# Side-chain swaps in a nanobody against an ArsR family regulator

The target is an ArsR family transcriptional regulator from the FCB group, possibly just one domain of it: MNNSIIEEYKLHANLMKALSHTTRLFIVNELAITPRCVNDLTKMVDVDISTMSKHLSILKNADIVCGKKQGNKIYYELKMKCVLDFFNCANKIIKTK

The starting nanobody (VHH) is: QVQLQESGGGTVQPGGSLKLSCSAAPELFRSAHVMGWFRQAPGQEREFVAGIYRRNDNTYYADSVKGRFTISRDNAMNAVYLQMNSVKAEDTAVYYCAAILLSGDGGFPVPKFYWGQGTQVTVSS

The two are predicted to dock like this:
């Protein structure tokens, strides 16, 4: 393996950056309930469609969500469900404070 | 103790109507972020059908049931209902009531699902 140690952390850092936004955390929670299209998510959050599409692209590029065509719409669903386990783990420590 | 109890399932002819009811424990009903219905046909994963959000009573439907099914809530009875109209053969499934809480108490909100035992709906001619 010919990678520098720093290169190994870039993937992990990009994953954490993708989750480091209040709107994207909201999206993760709503997609944990059911798959949703961009229009549904936009109605839930007061942002325009282009802003919502950027958030979904960031989550998709980090492999947290995936998109599937269903008719003429793209439905997003949570791919990396283990992020919820991370949140539960963090909550055990945060709530004890 | 049972926190969610479905009723109203049964056999219905194509094009017919059926109303499902879900009675919830009062604390669960008051705390749920979303109350709703999921369904599962044999050999398939459980899929979302309809939901009603506590915050603003907004309703959301799967595309396959839009215009045919209506979800409603009765706060006095701690109940949610699914009115199924113009039913089709593909609506045959076990229907589950769900309450979804965001259990984050000062931390990150994380969805937690509470499920009923399910009620069978069969659409047959």
């Amino acid at each position: 393996m010919n990678n520098s140690i720093i290169e190994e952390y870039k993937l992990h850092a990009n994953l954490m950056k993708a989750l480091s936004h209040t709107t994207r955390l909201f999206i993760v929670n709503e997609l944990a309930i059911t798959p949703r299209c961009v229009n549904d998510l936009t109605k839930m959050v007061d942002v325009d469609i282009s802003t919502m599409s950027k958030h979904l692209s960031i989550l998709k590029n980090a492999d947290i969500v995936c998109g599937k065509k269903q008719g003429n719409k793209i439905y997003y669903e949570l791919k990396m469900k283990c992020v919820l386990d991370f949140f539960n783990c963090a909550n055990k420590i945060i709530k004890t404070k | 103790q049972v926190q969610l109890q479905e009723s109203g399932g049964g056999t219905v002819q194509p094009g017919g109507s059926l109303k499902l009811s879900c009675s919830a424990a009062p604390e669960l009903f008051r705390s749920a972020h979303v109350m709703g219905w999921f369904r599962q046909a044999p050999g398939q994963e459980r899929e979302f059908v309809a939901g009603i959000y506590r915050r603003n009573d907004n309703t959301y439907y799967a595309d396959s049931v839009k215009g045919r099914f209506t979800i409603s809530r009765d706060n006095a009875m701690n109940a949610v209902y699914l009115q199924m109209n113009s039913v089709k053969a593909e609506d045959t499934a076990v229907y589950y009531c769900a309450a979804i809480l965001l259990s984050g108490d000062g931390g990150f909100p994380v969805p937690k699902f509470y499920w009923g035992q399910g009620t069978q709906v069969t659409v047959s001619s």

The site includes helical residues of the target from Phe26 to Ile33, Asp40 and Met44, and another helical stretch from Leu84 to Lys95. A loop supplies Thr34 to Arg36, and strands supply Lys73 and Tyr75. Numbering is sequential along each chain, so nanobody positions follow no antibody scheme.

All structures and binding effects here are computed, and none is measured. Each trial makes its swaps in the working design, meaning the best nanobody so far, and is compared with it.

## Trial 1: isoleucine 100 to serine, proline 109 to tryptophan

In the nanobody's CDR3, Ile100 rests against target Ile33, and the backbone of Pro109 hydrogen bonds to target Asn29. The pair ranks far lower and is dropped.

No reliable complex emerges. Serine gives up a hydrophobic surface, while tryptophan adds bulk and removes proline's backbone constraint, so either could be responsible.

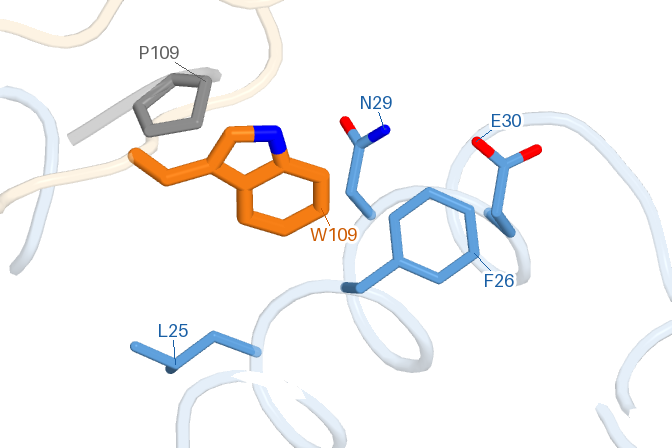
Proline 109 to tryptophan near target Phe26, Asn29 and Glu30, with the old side chain gray, the new one orange and target residues blue. Here and below, any dashes link polar atoms that lie close in one sampled model; the discussion ignores those that don't recur across predictions.

## Trial 2: tyrosine 60 to leucine, phenylalanine 113 to leucine

Tyr60 in CDR2 lies against target Asp40 and Met44, and Phe113 in CDR3 touches target Ile33. Predicted affinity decreases sharply, so both rings stay.

The variant cannot be placed with confidence. Leucine is hydrophobic too, but may lack the reach and flat face these positions use.

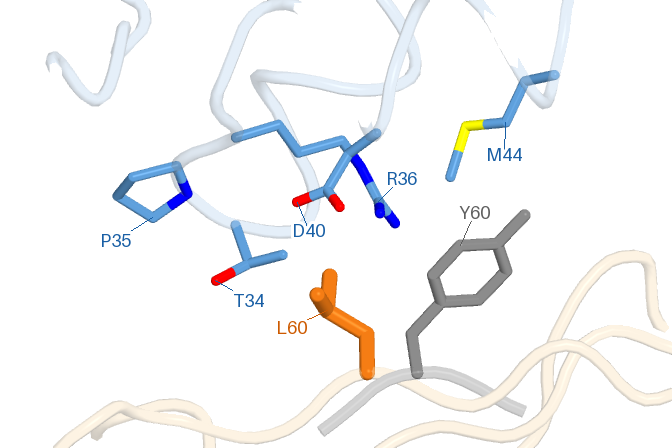
Tyrosine 60 to leucine beside target Arg36, Asp40 and Met44.

## Trial 3: leucine 101 to valine, glycine 107 to asparagine, proline 109 to leucine

All three sit in CDR3. Leu101 has no lasting target contact, Gly107 grazes target Asn91 and Ile94, and Pro109 makes its backbone bond to target Asn29. The combination is predicted to improve binding and becomes the working design.

Asn107 now packs against Ile94, Leu109 keeps the backbone bond, and Val101 still makes no steady contact. Nanobody Tyr60 also gains contact with target Arg36. The added packing may help, though no single swap can take the credit.

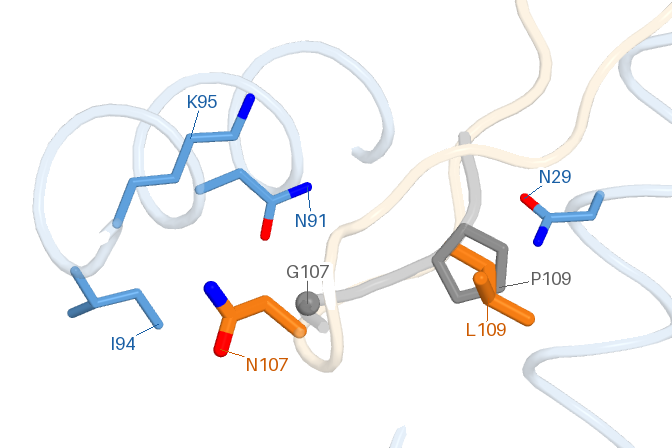
Glycine 107 to asparagine and proline 109 to leucine, with target Asn29, Asn91 and Ile94.

## Trial 4: valine 34 to phenylalanine, tyrosine 60 to asparagine, serine 103 to phenylalanine

Val34 in CDR1 brushes target Ile33, and Ser103 in CDR3 brushes target Asn91. Tyr60 spreads across target Arg36, Asp40, Lys43 and Met44. This variant ranks lower and is set aside.

Phe34 does pack on Ile33, but Phe103 finds no steady partner and Asn60 only skims target Thr34, Arg36 and Asp40. Losing the tyrosine's broad contact probably outweighs the gain in CDR1.

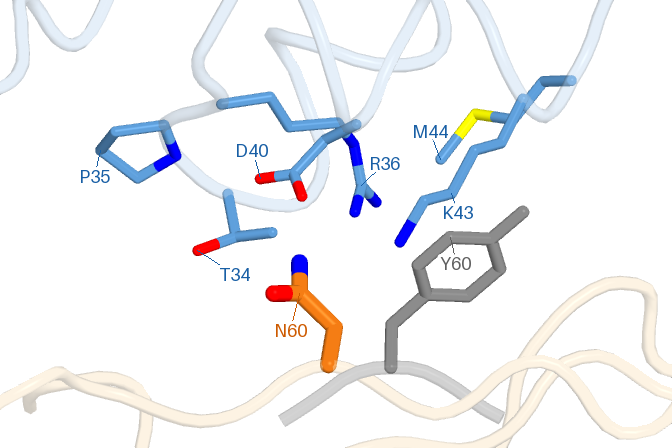
Tyrosine 60 to asparagine among target Thr34, Arg36, Asp40, Lys43 and Met44.

## Trial 5: serine 103 to threonine, valine 110 to isoleucine, phenylalanine 113 to leucine

Ser103 lightly touches target Asn91, Val110 nestles against target Leu84, Phe87 and Asn88, and Phe113 meets target Ile33. These swaps are predicted to impair binding severely, and none is kept.

The binding geometry is left uncertain. Leu113 recurs from trial 2, which makes it a suspect, although isoleucine could also crowd the space around position 110.

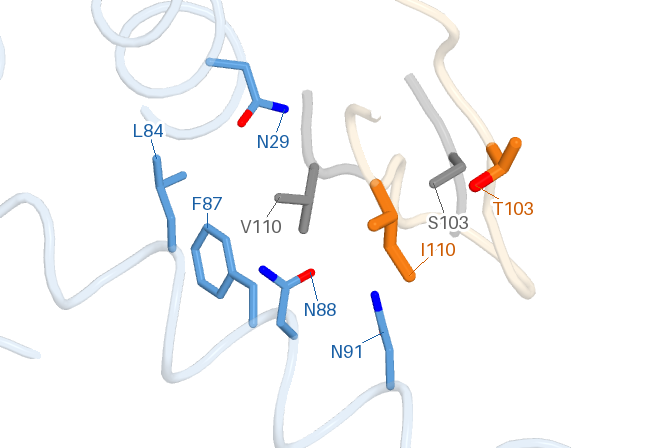
Valine 110 to isoleucine and serine 103 to threonine near target Leu84, Phe87, Asn88 and Asn91.

## Trial 6: valine 34 to isoleucine, phenylalanine 108 to methionine

Val34 is at the edge of target Ile33. Phe108 in CDR3 packs against target Phe87 and Ala90, and its backbone hydrogen bonds to target Asn91. The result ranks much lower, leaving the working design unchanged.

There is no trustworthy pose to inspect. A flexible methionine may be a poor substitute for a rigid ring beside Phe87, but Ile34 could contribute too.

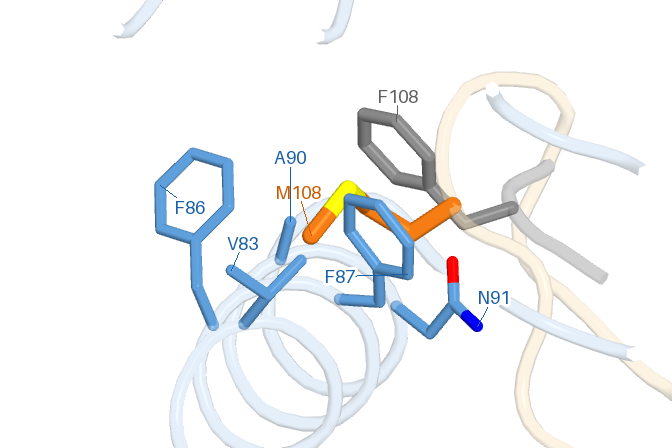
Phenylalanine 108 to methionine beside target Phe87, Ala90 and Asn91.

## Trial 7: histidine 33 to tyrosine, valine 34 to methionine

In CDR1, His33 hydrogen bonds to target Glu30, while Val34 makes only glancing contact with target Ile33. Predicted affinity increases, and both swaps are carried forward.

Tyr33 keeps the hydrogen bond and adds packing against Glu30 and Ile33, and Met34 packs on Ile33 as well. The likely benefit is fuller burial of that hydrophobic side chain with the polar bond intact.

Other nanobody contacts adjust. Tyr60 leaves target Met44, reaches target Thr34 and hydrogen bonds to target Asp40. Asn107 bonds to the backbone of target Ile94, and Tyr53 stops packing on Glu30.

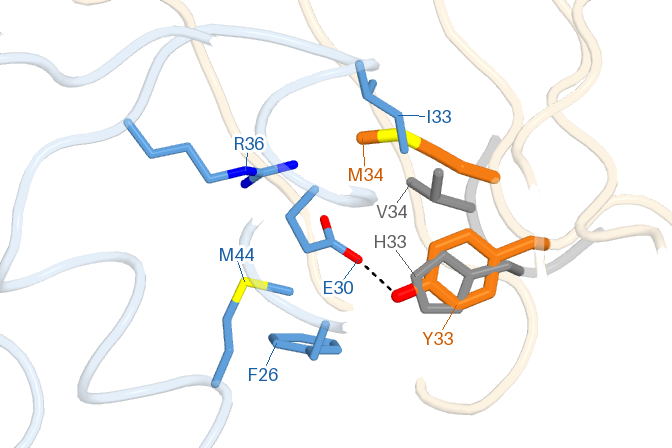
Histidine 33 to tyrosine and valine 34 to methionine, with target Phe26, Glu30 and Ile33.

## Trial 8: methionine 34 to valine, leucine 109 to glycine

Met34 sits against target Ile33, and Leu109 bonds through its backbone to target Asn29. A large decrease in predicted affinity follows, so the working design stands.

Both contacts survive, but the nanobody shifts. Its Tyr60 trades target Thr34 and Arg36 for Met44, Tyr53 trades Met44 for target Glu30, and framework Lys66 forms a salt bridge with target Asp40. Glycine may loosen CDR3, and valine offers less surface than methionine. Even a new salt bridge does not make up the difference.

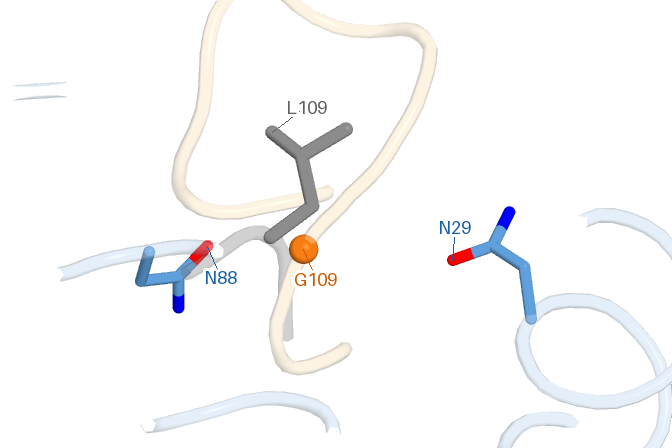
Leucine 109 to glycine near target Asn29 and Asn88.

## Trial 9: tyrosine 53 to phenylalanine, tyrosine 60 to glutamine, phenylalanine 113 to tryptophan

Tyr53 in CDR2 hydrogen bonds to target Glu30 and Arg36 and leans on target Met44. Tyr60 covers target Thr34, Arg36 and Asp40, bonding to the last, and Phe113 touches target Ile33. The trio ranks far lower and is discarded.

No dependable arrangement is found. Position 53 loses its hydroxyl, 60 loses its ring and 113 grows, and any of these could disrupt the fit.

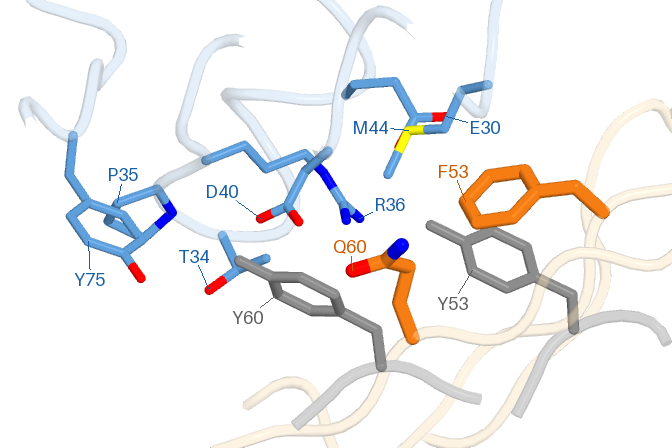
Tyrosine 60 to glutamine and tyrosine 53 to phenylalanine around target Glu30, Arg36, Asp40 and Met44.

## Trial 10: glycine 104 to threonine, phenylalanine 113 to valine

Gly104 in CDR3 just reaches target Asn91, and Phe113 rests on target Ile33. Together the swaps are predicted to impair binding greatly, and neither is retained.

The complex is too uncertain to read. Valine may fall short of Ile33, and a branched threonine may restrict a bend that glycine allows.

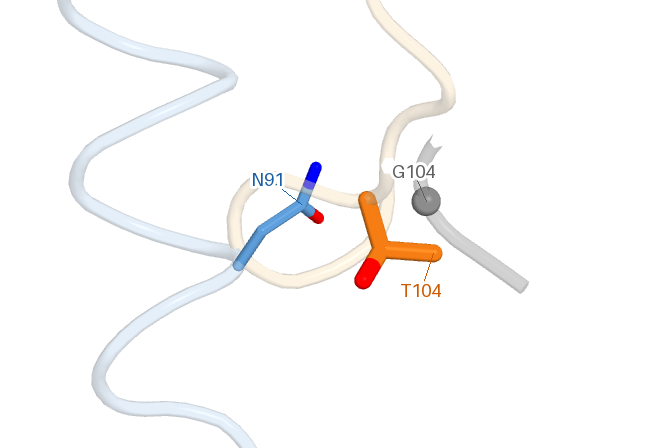
Glycine 104 to threonine next to target Asn91.

## Trial 11: tyrosine 53 to histidine, tyrosine 60 to arginine, phenylalanine 108 to isoleucine

The two tyrosines engage the target's patch of Glu30, Arg36 and Asp40, while Phe108 lies on target Phe87 and Ala90. Predicted affinity decreases steeply, and all three original residues stay.

The nanobody has no convincing placement. Arg60 could in principle pair with Asp40, but it would also bring positive charge near Arg36. With both sides of the interface altered, the cause remains open.

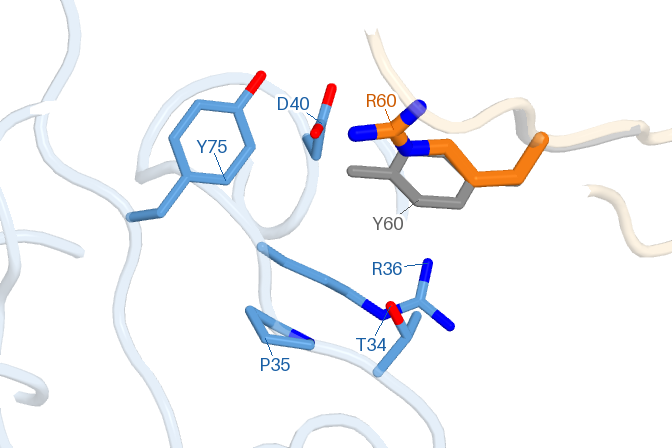
Tyrosine 60 to arginine facing target Thr34, Arg36 and Asp40.

## Trial 12: tyrosine 53 to phenylalanine, valine 110 to methionine

Tyr53 bonds to target Glu30 and Arg36, and Val110 fits against target Leu84, Phe87 and Asn88. This pair ranks well below the working design and goes no further.

The pose is unresolved. Phenylalanine cannot make the hydroxyl's hydrogen bonds, and methionine may be too long for the space valine fills.

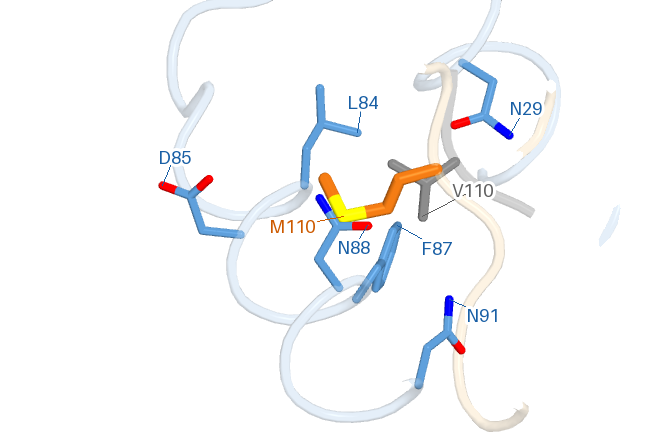
Valine 110 to methionine near target Leu84, Phe87 and Asn88.

## Trial 13: asparagine 107 to glycine, valine 110 to leucine

Asn107 hydrogen bonds to the backbone of target Ile94, and Val110 contacts target Leu84, Phe87 and Asn88. The swaps are predicted to impair binding and are not adopted.

Leu110 keeps the same partners, while Gly107 only grazes Ile94 and target Asn91. Across the interface, nanobody Tyr60 loses target Thr34 and Tyr53 regains packing on target Glu30. The larger leucine may nudge the nanobody, though this trial cannot separate that from the lost bond.

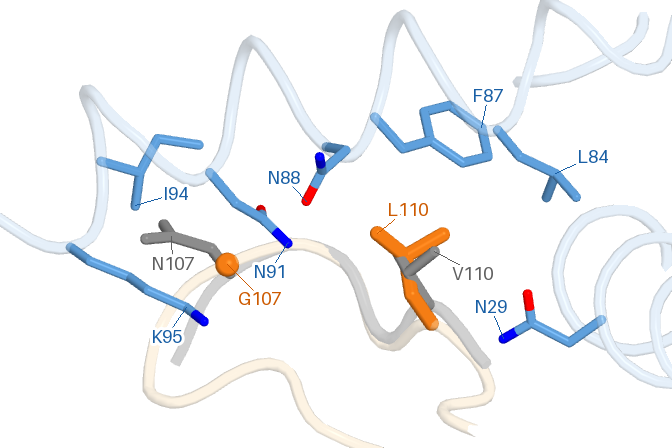
Valine 110 to leucine and asparagine 107 to glycine along target Leu84, Phe87, Asn88, Asn91 and Ile94.

## Trial 14: glycine 106 to proline, phenylalanine 113 to glutamate

Gly106 in CDR3 skims target Thr96, and Phe113 packs against target Ile33. The variant ranks far lower, so it is dropped.

No credible complex forms in the prediction. Glutamate puts a charge where a hydrophobic contact was, and proline may force an unsuitable loop shape.

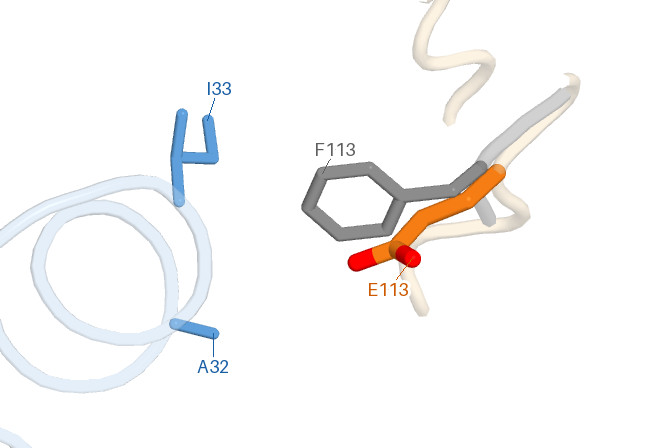
Phenylalanine 113 to glutamate beside target Ala32 and Ile33.

## Trial 15: tyrosine 60 to phenylalanine, proline 111 to glutamate

Tyr60 lies over target Thr34, Arg36 and Asp40, with a hydrogen bond to Asp40. Pro111 in CDR3 presses against target Asn29. Predicted affinity decreases greatly, and the working design keeps both residues.

Contacts cannot be assigned reliably. The ring alone may not suffice at 60, but replacing a rigid proline with a charged, flexible residue could equally explain the result.

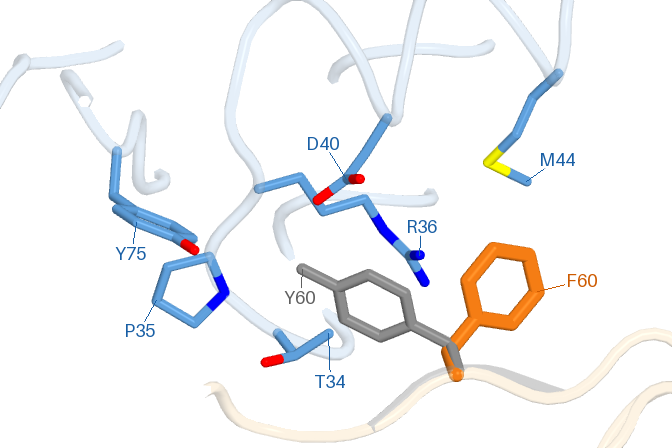
Tyrosine 60 to phenylalanine, with target Thr34, Arg36 and Asp40.

## Trial 16: aspartate 105 to glycine, asparagine 107 to glycine

In CDR3, the backbone of Asp105 hydrogen bonds to target Thr96, and Asn107 bonds to the backbone of target Ile94. The double swap ranks higher and becomes the working design.

Both bonds disappear. Gly105 only brushes target Lys95, and Gly107 brushes target Asn91 and Ile94, so the contacts do not explain the gain. Perhaps the glycines relieve strain in the loop. Since Gly107 is acceptable here, Leu110 becomes the likelier problem in trial 13.

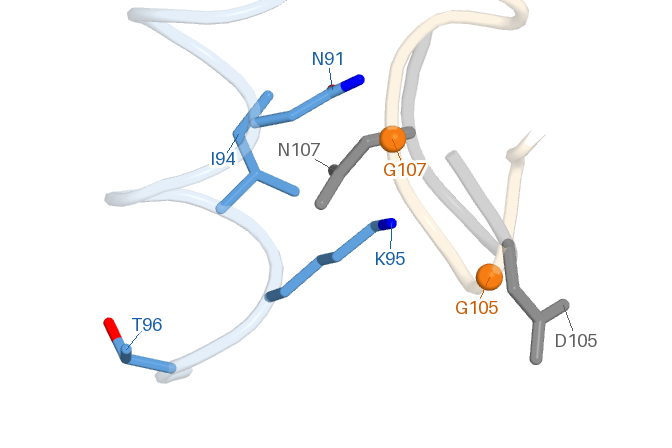
Asparagine 107 to glycine and aspartate 105 to glycine near target Asn91, Ile94, Lys95 and Thr96.

## Trial 17: tyrosine 33 to phenylalanine, glycine 106 to tyrosine, phenylalanine 108 to lysine

Tyr33 bonds to target Glu30 and packs on it and on target Ile33. Gly106 grazes target Ile94, and Phe108 rests on target Phe87 and Ala90. The set is predicted to impair binding heavily and is rejected.

The variant lacks a well-defined pose. Plausible causes include the missing hydrogen bond donor at 33, new bulk at 106 and a lysine charge against a hydrophobic patch.

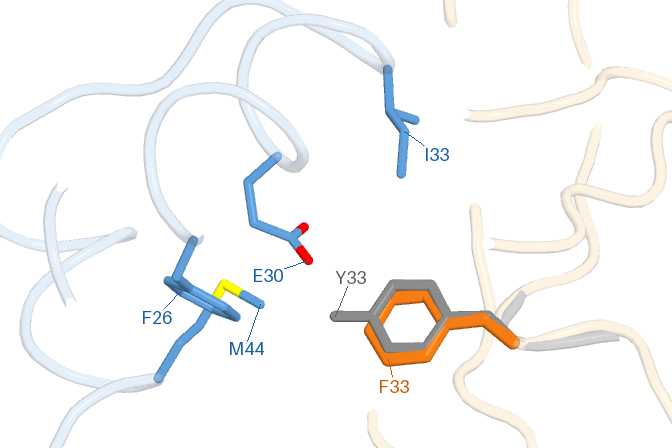
Tyrosine 33 to phenylalanine beside target Phe26, Glu30 and Ile33.

## Trial 18: tyrosine 60 to serine, phenylalanine 108 to serine, leucine 109 to methionine

Tyr60 spans target Thr34, Arg36 and Asp40, Phe108 covers target Phe87 and Ala90, and Leu109's backbone bonds to target Asn29. This combination ranks much lower, and nothing is carried forward.

Its placement is unreliable. Two small serines probably leave too much packing unfilled, which makes Met109 impossible to judge.

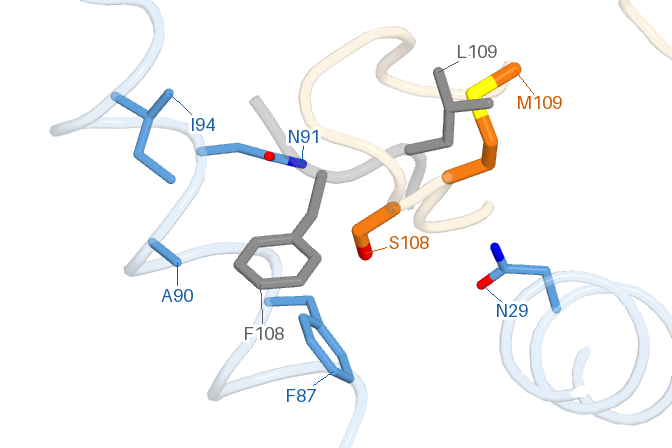
Phenylalanine 108 to serine and leucine 109 to methionine, with target Asn29, Phe87, Ala90 and Asn91.

## Trial 19: tyrosine 53 to tryptophan, tyrosine 60 to glutamate

Tyr53 bonds to target Glu30 and Arg36 and touches target Met44. Tyr60 packs on Arg36 and target Thr34 and bonds to target Asp40. Predicted affinity decreases by a wide margin, so both tyrosines remain.

Trp53 packs on Arg36 but loses the hydrogen bonds and the Met44 contact. Glu60 forms a salt bridge with Arg36, yet sits close to the similarly charged Asp40. A patch of mixed charge seems better served by neutral tyrosines, whose hydroxyls can both donate and accept hydrogen bonds.

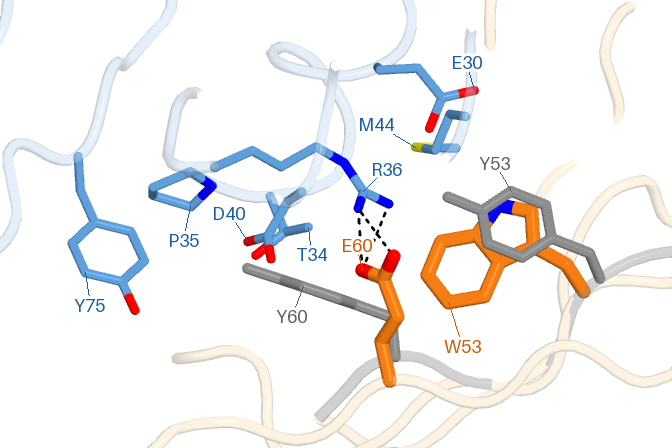
Tyrosine 60 to glutamate and tyrosine 53 to tryptophan among target Glu30, Arg36, Asp40 and Met44.

## The final design

The best design comes from trial 16 and ranks far higher than the start, with a confidently predicted interface: QVQLQESGGGTVQPGGSLKLSCSAAPELFRSAYMMGWFRQAPGQEREFVAGIYRRNDNTYYADSVKGRFTISRDNAMNAVYLQMNSVKAEDTAVYYCAAIVLSGGGGFLVPKFYWGQGTQVTVSS

It carries histidine 33 to tyrosine, valine 34 to methionine, leucine 101 to valine, aspartate 105 to glycine and proline 109 to leucine. Position 107 has returned to its original glycine.

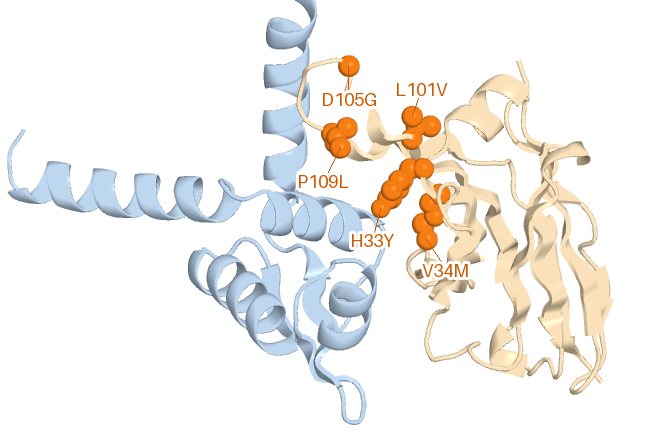
The whole final complex, with the target pale blue, the nanobody pale orange and side chains that differ from the start as orange spheres.

## What this target wants from a binder

The predictions favor hydrophobic cover around target Ile33, supplied by nanobody Tyr33, Met34, Phe48, Ile100 and Phe113. For the target's charged Glu30, Arg36 and Asp40, they favor tyrosines at nanobody positions 33, 53 and 60, combining ring packing with hydrogen bonds. Framework Asp63 adds a bond to target Tyr75.

Around target Phe87, the preferred arrangement is phenylalanine at nanobody position 108 and a compact valine at 110. Backbone bonds from 108 to target Asn91 and from 109 to target Asn29 accompany these, along with Pro111 packing on Asn29. Leucine suits 109, and glycines suit the lightly touching stretch from 104 to 107.

The predictions disfavor replacing Tyr53, Tyr60, Phe108 or Phe113, enlarging Val110, or putting charges at the aromatic positions, even where a salt bridge can form. Every such swap comes with others, so these are recurring patterns, and the cost of each one alone remains uncertain.